# Swapping antibody residues against a halobacterial output domain-containing protein

The target is a halobacterial output domain-containing protein from Natrialbaceae.

Target sequence: MATEHHRNDIGGNSSTDEQTYVFSPEKAPSLAVVEAVASASETDPTAIPPLYDAIEPDALDATFESASSQPGATRRVSFSYDGFDVTVDGGPAVTVTLE

Starting antibody Fv, numbered sequentially along each chain: VH: EVQLVESGGGLVQPGGSLRLSCAASGFVFVLFLLNWVRQAPGKGLEWVGEIRNKLNSYTTHYAESVKGRFTISRDDSKNSLYLQMNSLKTEDTAVYYCARSPLGGGSVKIYDDDDPPWGQGTTVTVSS VL: DIVMTQTPLSLSVTPGQPASISCKSSQSLVDSFGDSELNWVLQKPGQSPQRLIYEASNRDSGVPDRFSGSGSGTDFTLKISRVEAEDVGVYYCMQEYSGLTFGQGTKLEIK

Computed backbone of the complex, before any changes:
Amino acid sequence: MATEHHRNDIGGNSSTDEQTYVFSPEKAPSLAVVEAVASASETDPTAIPPLYDAIEPDALDATFESASSQPGATRRVSFSYDGFDVTVDGGPAVTVTLE
Amino acid sequence: EVQLVESGGGLVQPGGSLRLSCAASGFVFVLFLLNWVRQAPGKGLEWVGEIRNKLNSYTTHYAESVKGRFTISRDDSKNSLYLQMNSLKTEDTAVYYCARSPLGGGSVKIYDDDDPPWGQGTTVTVSS
Amino acid sequence: DIVMTQTPLSLSVTPGQPASISCKSSQSLVDSFGDSELNWVLQKPGQSPQRLIYEASNRDSGVPDRFSGSGSGTDFTLKISRVEAEDVGVYYCMQEYSGLTFGQGTKLEIK
């Protein structure tokens, strides 16, 4: 299950367009993206557009399969999906950022 | 580890043909746009052309200096990029590199800051 | 075609002194994500090119912090705060907005 993390905003009156979702490292990035977008748009996951129209889901998942191998190394995939600018970051957890 | 290994270079006479290959490993090849870049002896780096990914219908674009003579292709099942060079001229003499681009599909960006962007190159010499 | 214009084409620098290289593109390099698709690449003598900076200002892993990139859109700068002997080579700006095209290169030498 995803844990949503928002940037702490101590006193700004500007709206934050950015939402960050943190998933367990075992979560497939393709599933993480769909779940994050469905949550952010308050839409049933089965009703949002297919991810493969924006990016090959298996290729997205494969990009992060070996991402944990080097200290300090990062992997990041950004793409447009369902009206969001989606960024997936690899690390100790799968992190999806929507803007 | 990310690797890009160019091969197929050699000595060829003007008017001849040569086919270069680039074998890729360590990254998800199908997502990337791929490029050929060359460097003539003592000169700077020169872009030769690109081939886009499957999502973008494998479209190709070429530098004016090679248009009509060179053809780029890719085989995603073999993680391989190719450059077919026809009607070779002495000014095509160079080290040829393959390179990946972070912009996959026009709307996708992939960054891996531990990856080298370039292979070791393969040398093409066009002379009589 | 996007033309990249790089100045100066040659630098001769005393070790420990700063160096600065300018790069201008014939059109904006800002992509649909709002990032400038400009890289700085170093080719040391006898070696393949290697990337130092991506998206105008981000250092690759292992690149010393004396290297910094700045700028956006069409105007970009690479700075080396204190040049060292290992920094010798040819520096290229390279755009990734449409294809991969390069500035003419700046040869950095030690006095």
């Amino acid at each position: 299950m995803a844990t949503e993390h928002h940037r702490n905003d101590i006193g700004g009156n500007s709206s934050t367009d950015e939402q960050t979702y943190v998933f367990s490292p075992e979560k497939a990035p393709s599933l993480a993206v769909v779940e994050a977008v469905a949550s952010a748009s308050e839409t049933d996951p089965t009703a949002i557009p297919p991810l493969y129209d924006a990016i090959e889901p298996d290729a997205l998942d494969a990009t992060f399969e070996s991402a944990s191998s080097q200290p300090g190394a990062t992997r990041r995939v950004s793409f447009s999906y369902d009206g969001f600018d989606v960024t997936v970051d690899g690390g100790p957890a799968v992190t999806v950022t929507l803007e | 580890e990310v690797q890009l290994v160019e091969s197929g270079g050699g000595l060829v006479q003007p008017g001849g043909s040569l086919r270069l290959s680039c074998a890729a490993s360590g990254f998800v090849f199908v997502l990337f746009l791929l490029n050929w870049v060359r460097q003539a002896p003592g000169k700077g780096l020169e872009w030769v052309g690109e081939i886009r990914n499957k999502l973008n219908s494998y479209t190709t674009h070429y530098a004016e200096s090679v248009k009509g003579r060179f053809t780029i292709s890719r085989d995603d099942s073999k993680n391989s990029l190719y450059l077919q060079m026809n009607s070779l001229k002495t000014e095509d003499t160079a080290v040829y590199y393959c390179a990946r681009s972070p912009l996959g599909g026009g709307s996708v960006k992939i960054y891996d800051d531990d990856d080298p962007p370039w292979g070791q190159g393969t040398t093409v010499t066009v002379s009589s | 075609d996007i033309v990249m214009t790089q100045t100066p084409l040659s630098l001769s620098v005393t070790p420990g002194q700063p160096a600065s290289i300018s790069c201008k593109s014939s059109q904006s390099l800002v992509d649909s994500f709002g990032d400038s698709e400009l890289n700085w690449v170093l080719q040391k003598p006898g070696q393949s090119p290697q990337r130092l900076i991506y998206e105008a200002s981000n250092r690759d892993s292992g690149v010393p912090d004396r290297f910094s990139g700045s700028g956006s859109g069409t105007d970009f700068t690479l700075k080396i705060s204190r040049v060292e002997a290992e920094d010798v080579g040819v520096y290229y700006c390279m755009q990734e907005y449409s294809g991969l095209t390069f500035g003419q290169g700046t040869k950095l030498e030690i006095k």

All structures and effects on binding described here are computed, not measured.

## Heavy-chain V28Y/D114V

Q: What happens with V28Y in CDR-H1 and D114V in CDR-H3?

A: The pair is predicted to be harmful, so the starting sequence remains the working design. Neither version is placed reliably on the target, so contacts cannot explain the result.

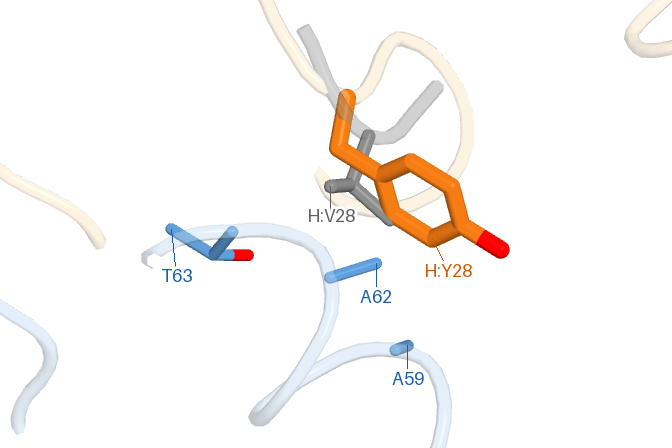
Heavy-chain V28Y, with the old side chain gray, the new one orange, and target Ala59, Ala62 and Thr63 blue. Only one of the repeated predictions is pictured each time, with dashes for its possible hydrogen bonds; the text follows the consensus of the predictions, so the two can differ.

## Heavy-chain D112R

Q: How does D112R, a charge reversal in CDR-H3, fare?

A: It is predicted to weaken binding and is dropped. The binding mode stays uncertain, leaving the cause unknown.

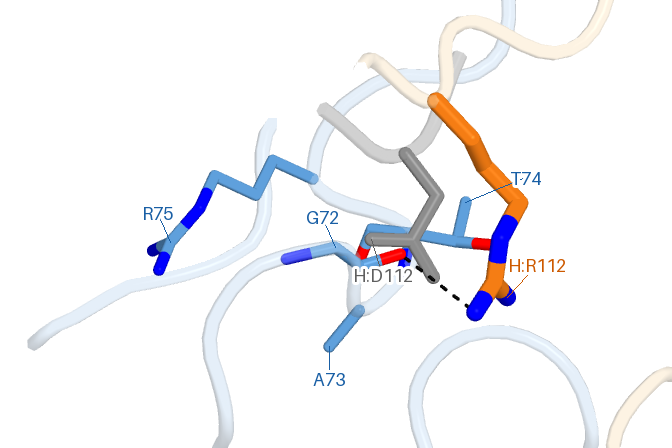
Heavy-chain D112R with target Gly72, Ala73, Thr74 and Arg75.

## Heavy-chain L31K/K109Q

Q: What if L31K/K109Q adds a positive charge to CDR-H1 and removes one from CDR-H3?

A: Predicted binding is reduced, and neither swap is kept. Again there is no trustworthy complex to interpret.

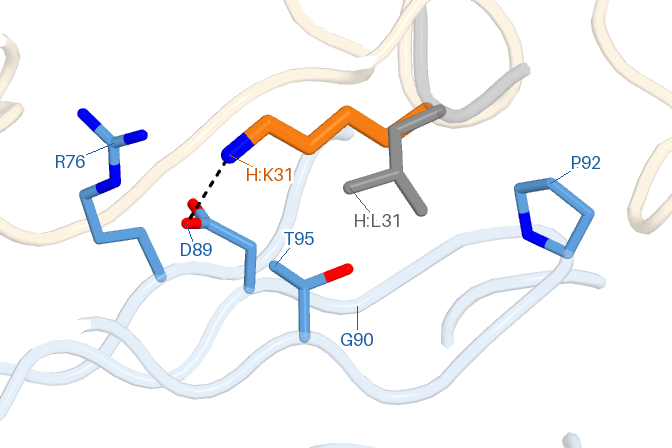
Heavy-chain L31K, with the old binder overlaid on the new pose, near target Arg76, Asp89 and Pro92.

## Heavy-chain D112T

Q: What does D112T, trading an acid for a small neutral side chain, do?

A: It is predicted to be beneficial and enters the working design. The antibody now adopts a credible pose, with heavy-chain Thr112 resting against target Arg75. Since arginine here fares worse than aspartate, the gain may reflect threonine's compact, uncharged shape more than simple removal of the acid.

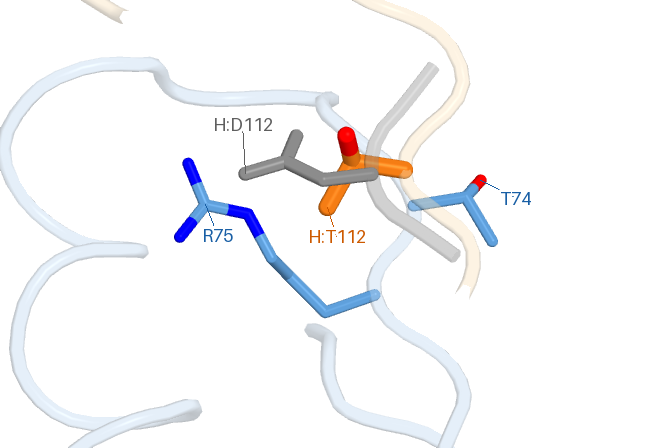
Heavy-chain D112T with target Thr74 and Arg75.

## Heavy-chain Y111E

Q: What follows when Y111E replaces the neighboring aromatic ring with an acid?

A: Predicted binding is greatly improved, and the swap is carried forward. Heavy-chain Tyr111 makes a backbone-to-backbone hydrogen bond with target Arg76. Glutamate preserves it, packs against Arg76, and adds a backbone hydrogen bond and a salt bridge to target Arg75. A negative side chain plausibly suits this arginine-bearing strand.

Elsewhere, heavy-chain Val2 and Arg100 reach target Gly72, and heavy-chain Leu31 meets target Thr63. Heavy-chain Thr112 and Asp113 let go of target Arg75 and Thr74, respectively.

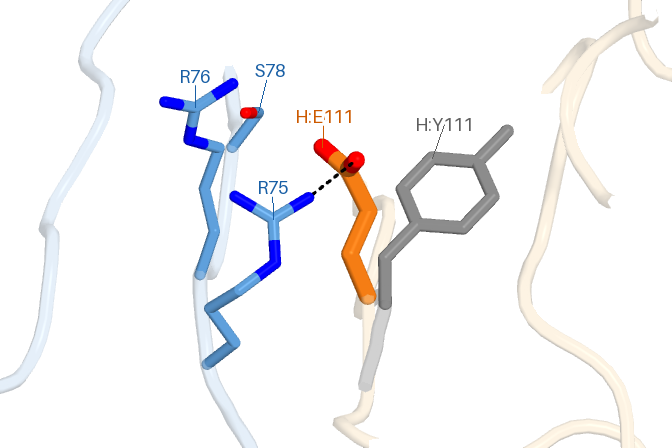
Heavy-chain Y111E with target Arg75, Arg76 and Ser78.

## Heavy-chain V28W

Q: How does the interface respond to a large ring from V28W?

A: The swap is predicted to be strongly deleterious, so valine stays. Heavy-chain Val28 lies against the target's helical Ala59, Ala62 and Thr63, whereas tryptophan touches only the alanines. Heavy-chain Leu31, Leu55 and Arg100 also lose contact with target Thr63, Ala54 and Gly72, respectively, suggesting that the bulk disturbs the wider fit.

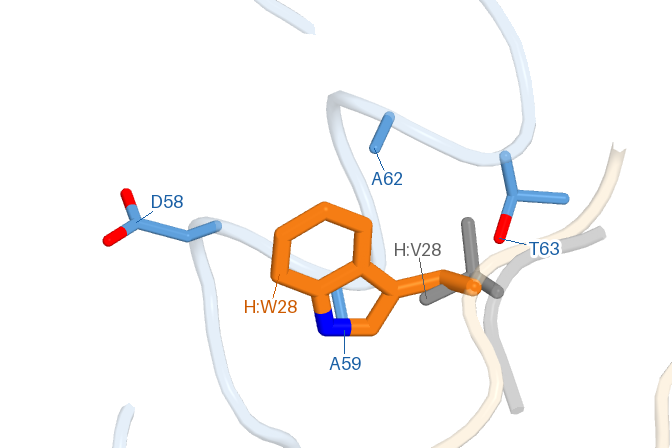
Heavy-chain V28W with target Asp58, Ala59, Ala62 and Thr63.

## Heavy-chain L103G/I110V

Q: What comes of trimming two CDR-H3 side chains with L103G/I110V?

A: This variant is predicted to strengthen binding and becomes the working design. Heavy-chain position 103 has no lasting target contact before or after, and heavy-chain Val110 packs against target Thr74 and Val77 as isoleucine does. Heavy-chain Leu55 loses target Ala54. These contacts do not explain the gain, and neither swap can be credited alone.

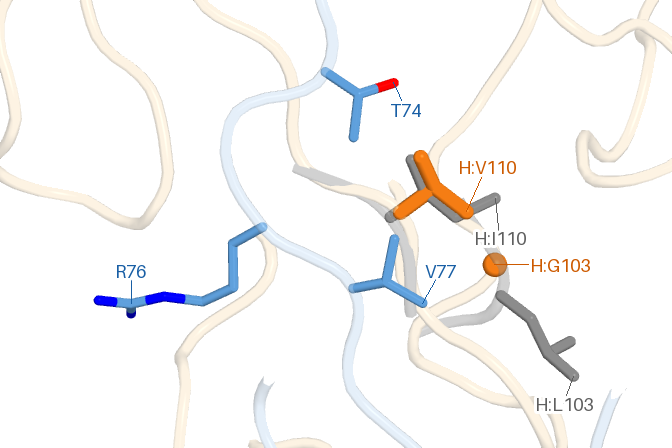
Heavy-chain L103G/I110V with target Thr74, Arg76 and Val77.

## Heavy-chain D115P

Q: What is the effect of D115P near the end of CDR-H3?

A: Predicted binding is sharply reduced, and the swap is discarded. Heavy-chain Asp115 only grazes target Gly72, and proline makes no consistent contact. However, heavy-chain Asp113 loses its backbone hydrogen bond to Gly72, and light-chain Tyr54 leaves target Arg75. Proline's restricted backbone may bend the loop out of alignment.

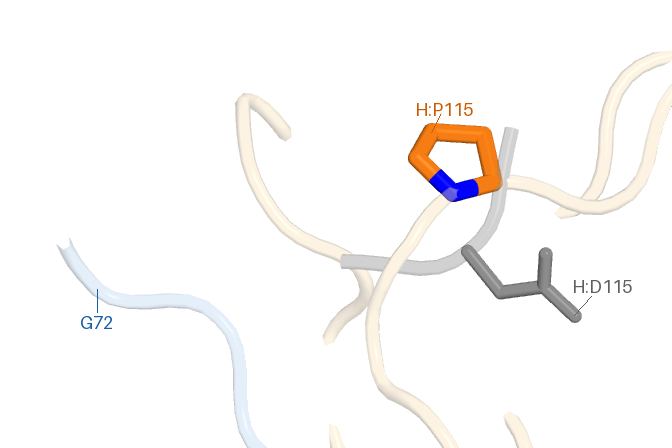
Heavy-chain D115P with target Gly72.

## Heavy-chain N56L

Q: What if N56L makes CDR-H2 more hydrophobic?

A: The swap is predicted to be neutral and is not adopted. Neither side chain engages the target persistently, which probably explains the indifference.

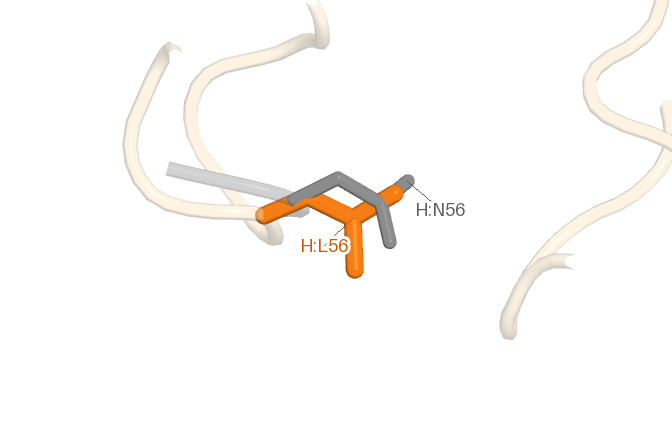
Heavy-chain N56L, with no target residue near enough to draw.

## Heavy-chain E111T/P116D

Q: How does E111T/P116D, which relocates a negative charge within CDR-H3, perform?

A: It is predicted to be harmful, and the working design stands. Heavy-chain Thr111 retains the backbone bond to target Arg76 but loses the packing there and glutamate's bonds to target Arg75. Heavy-chain Asp116 gives up proline's faint contact with target Gly72. New contacts from heavy-chain Asp113 to target Ala73 and Thr74 apparently do not compensate, though this variant cannot separate the swaps.

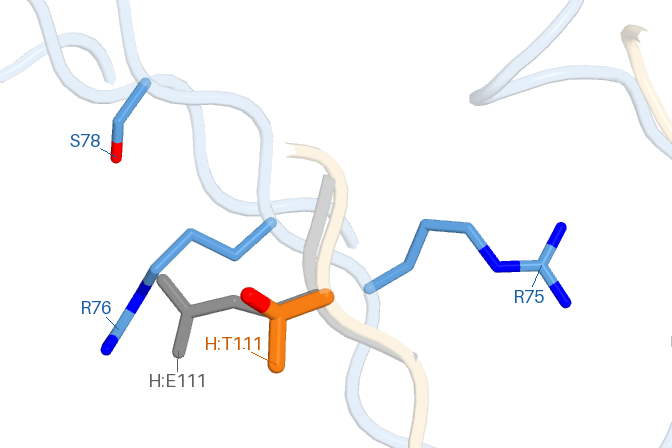
Heavy-chain E111T with target Arg75, Arg76 and Ser78.

## Heavy-chain E111H

Q: What does E111H, putting an imidazole ring in place of the acid, do?

A: It is predicted to weaken binding greatly and is rejected. Of glutamate's contacts, histidine keeps only the backbone bond to target Arg76. The antibody shifts, with heavy-chain Val2 and Arg100 leaving target Gly72 while heavy-chain Asp113 bonds to target Thr74. Losing the charge pair while accommodating a ring may account for the large drop.

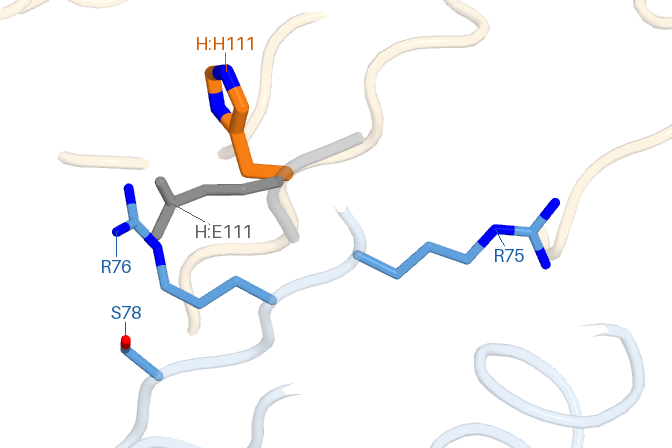
Heavy-chain E111H with target Arg75, Arg76 and Ser78.

## Heavy-chain V28Y

Q: How does V28Y fare by itself in the working design?

A: It is predicted to be deleterious and is left out. Tyrosine touches target Ala59, Ala62 and Thr63 as valine does, but light-chain Tyr54 parts from target Arg75. As with tryptophan, extra bulk at the helix may unsettle contacts farther away.

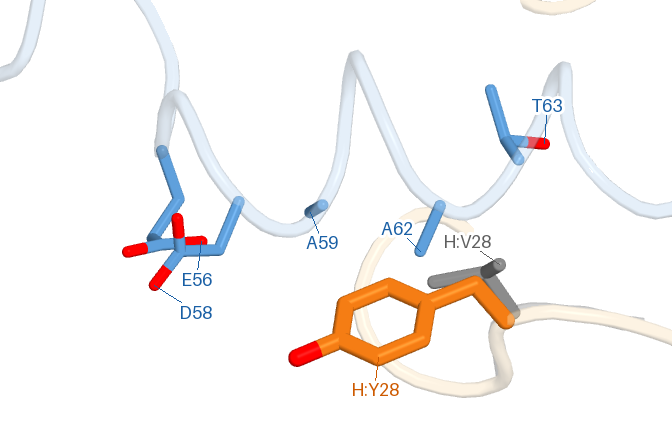
Heavy-chain V28Y with target Glu56, Asp58, Ala59, Ala62 and Thr63.

## Heavy-chain V110Q

Q: What happens when V110Q introduces a longer, polar side chain?

A: The swap is predicted to be very harmful, so valine is retained. Heavy-chain Val110 sits against target Thr74 and Val77, but with glutamine the complex can no longer be modelled with confidence. Valine and isoleucine both fit here, suggesting a need for a branched hydrophobic residue.

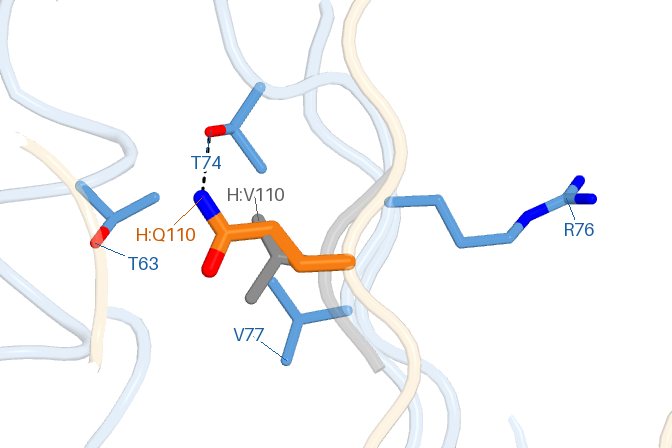
Heavy-chain V110Q with target Thr63, Thr74, Arg76 and Val77.

## Heavy-chain E111S

Q: What about the small hydroxyl side chain of E111S?

A: Predicted binding is reduced, and glutamate stays. Serine holds the backbone bond to target Arg76 but gives up the packing there and the bonds to target Arg75. Heavy-chain Thr112 now leans on Arg75, which seems a poor substitute for a salt bridge.

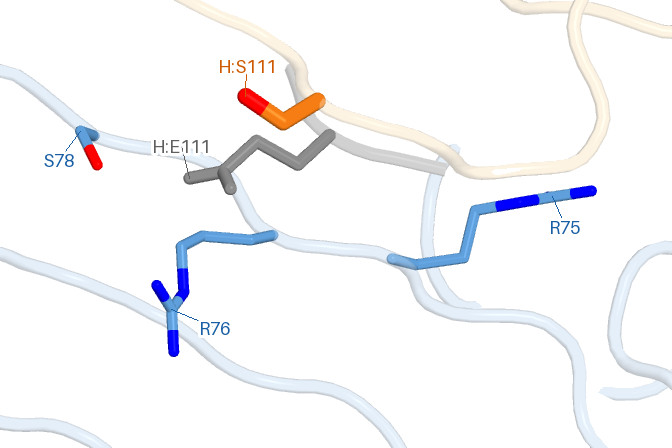
Heavy-chain E111S with target Arg75, Arg76 and Ser78.

## Heavy-chain V108W/light-chain Y54Q

Q: What results from adding a ring with heavy-chain V108W and removing one with light-chain Y54Q?

A: The combination is predicted to weaken binding and is set aside. Heavy-chain position 108 trades target Ile55 for Phe79, while light-chain Gln54 only brushes target Arg75, where tyrosine packs. Either change could be responsible, and the decline comes despite a new salt bridge from heavy-chain Glu111 to target Arg76.

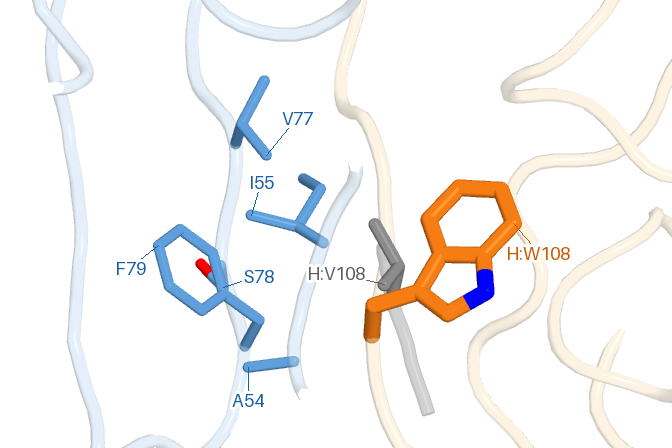
Heavy-chain V108W with target Ala54, Ile55, Val77, Ser78 and Phe79.

## Heavy-chain E111T

Q: What does E111T do without P116D?

A: Alone, it is predicted to be deleterious and is not kept. Threonine preserves the backbone bond and packing at target Arg76 but loses the salt bridge and backbone bond to target Arg75. Light-chain Tyr54 also leaves Arg75, while light-chain Glu55 gains a salt bridge to Arg76. Pairing with Arg76 apparently cannot replace the hold on Arg75.

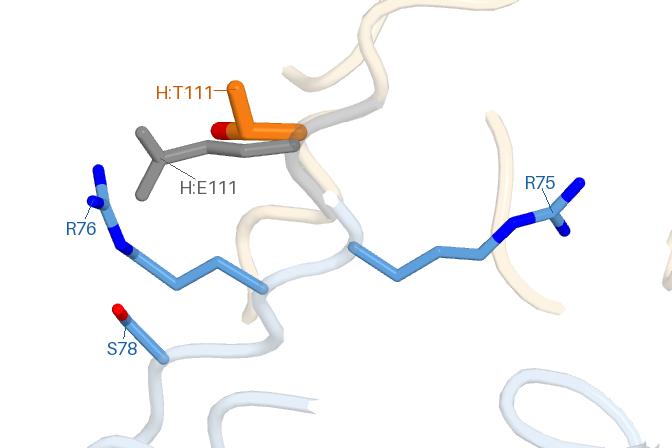
Heavy-chain E111T alone, with target Arg75, Arg76 and Ser78.

## What this target wants from a binder

The best design carries heavy-chain L103G/I110V/Y111E/D112T. Its predicted binding is greatly improved over the start, and its interface is modelled confidently.

Final sequence: VH: EVQLVESGGGLVQPGGSLRLSCAASGFVFVLFLLNWVRQAPGKGLEWVGEIRNKLNSYTTHYAESVKGRFTISRDDSKNSLYLQMNSLKTEDTAVYYCARSPGGGGSVKVETDDDPPWGQGTTVTVSS VL: DIVMTQTPLSLSVTPGQPASISCKSSQSLVDSFGDSELNWVLQKPGQSPQRLIYEASNRDSGVPDRFSGSGSGTDFTLKISRVEAEDVGVYYCMQEYSGLTFGQGTKLEIK

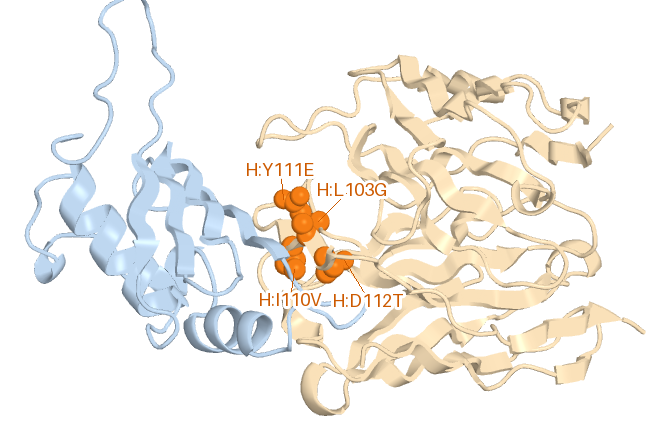
The final complex, with the target pale blue, the binder pale orange, and side chains that differ from the start as orange spheres.

The predictions favor a CDR-H3 that pairs backbone to backbone with the target between Gly72 and Ser78, through heavy-chain Lys109, Glu111, Asp113 and Asp114. Target Arg75 appears central, taking salt bridges from heavy-chain Glu111 and Asp113 and packing from light-chain Tyr54. The best-supported heavy-chain choices are a branched hydrophobic residue at 110, glutamate at 111 and compact, neutral threonine at 112.

Around this core, the models favor aliphatic packing: heavy-chain Val28 and Leu31 against the target helix, and heavy-chain Leu55 and Val108 against target Ile55. Heavy-chain Lys54 pairs with target Glu56, and light-chain Phe33 covers target Ser78 and Phe79, though no variant tests either.

In the heavy chain, the predictions argue against large aromatics at 28, polar glutamine at 110, proline at 115, and giving up the acid at 111.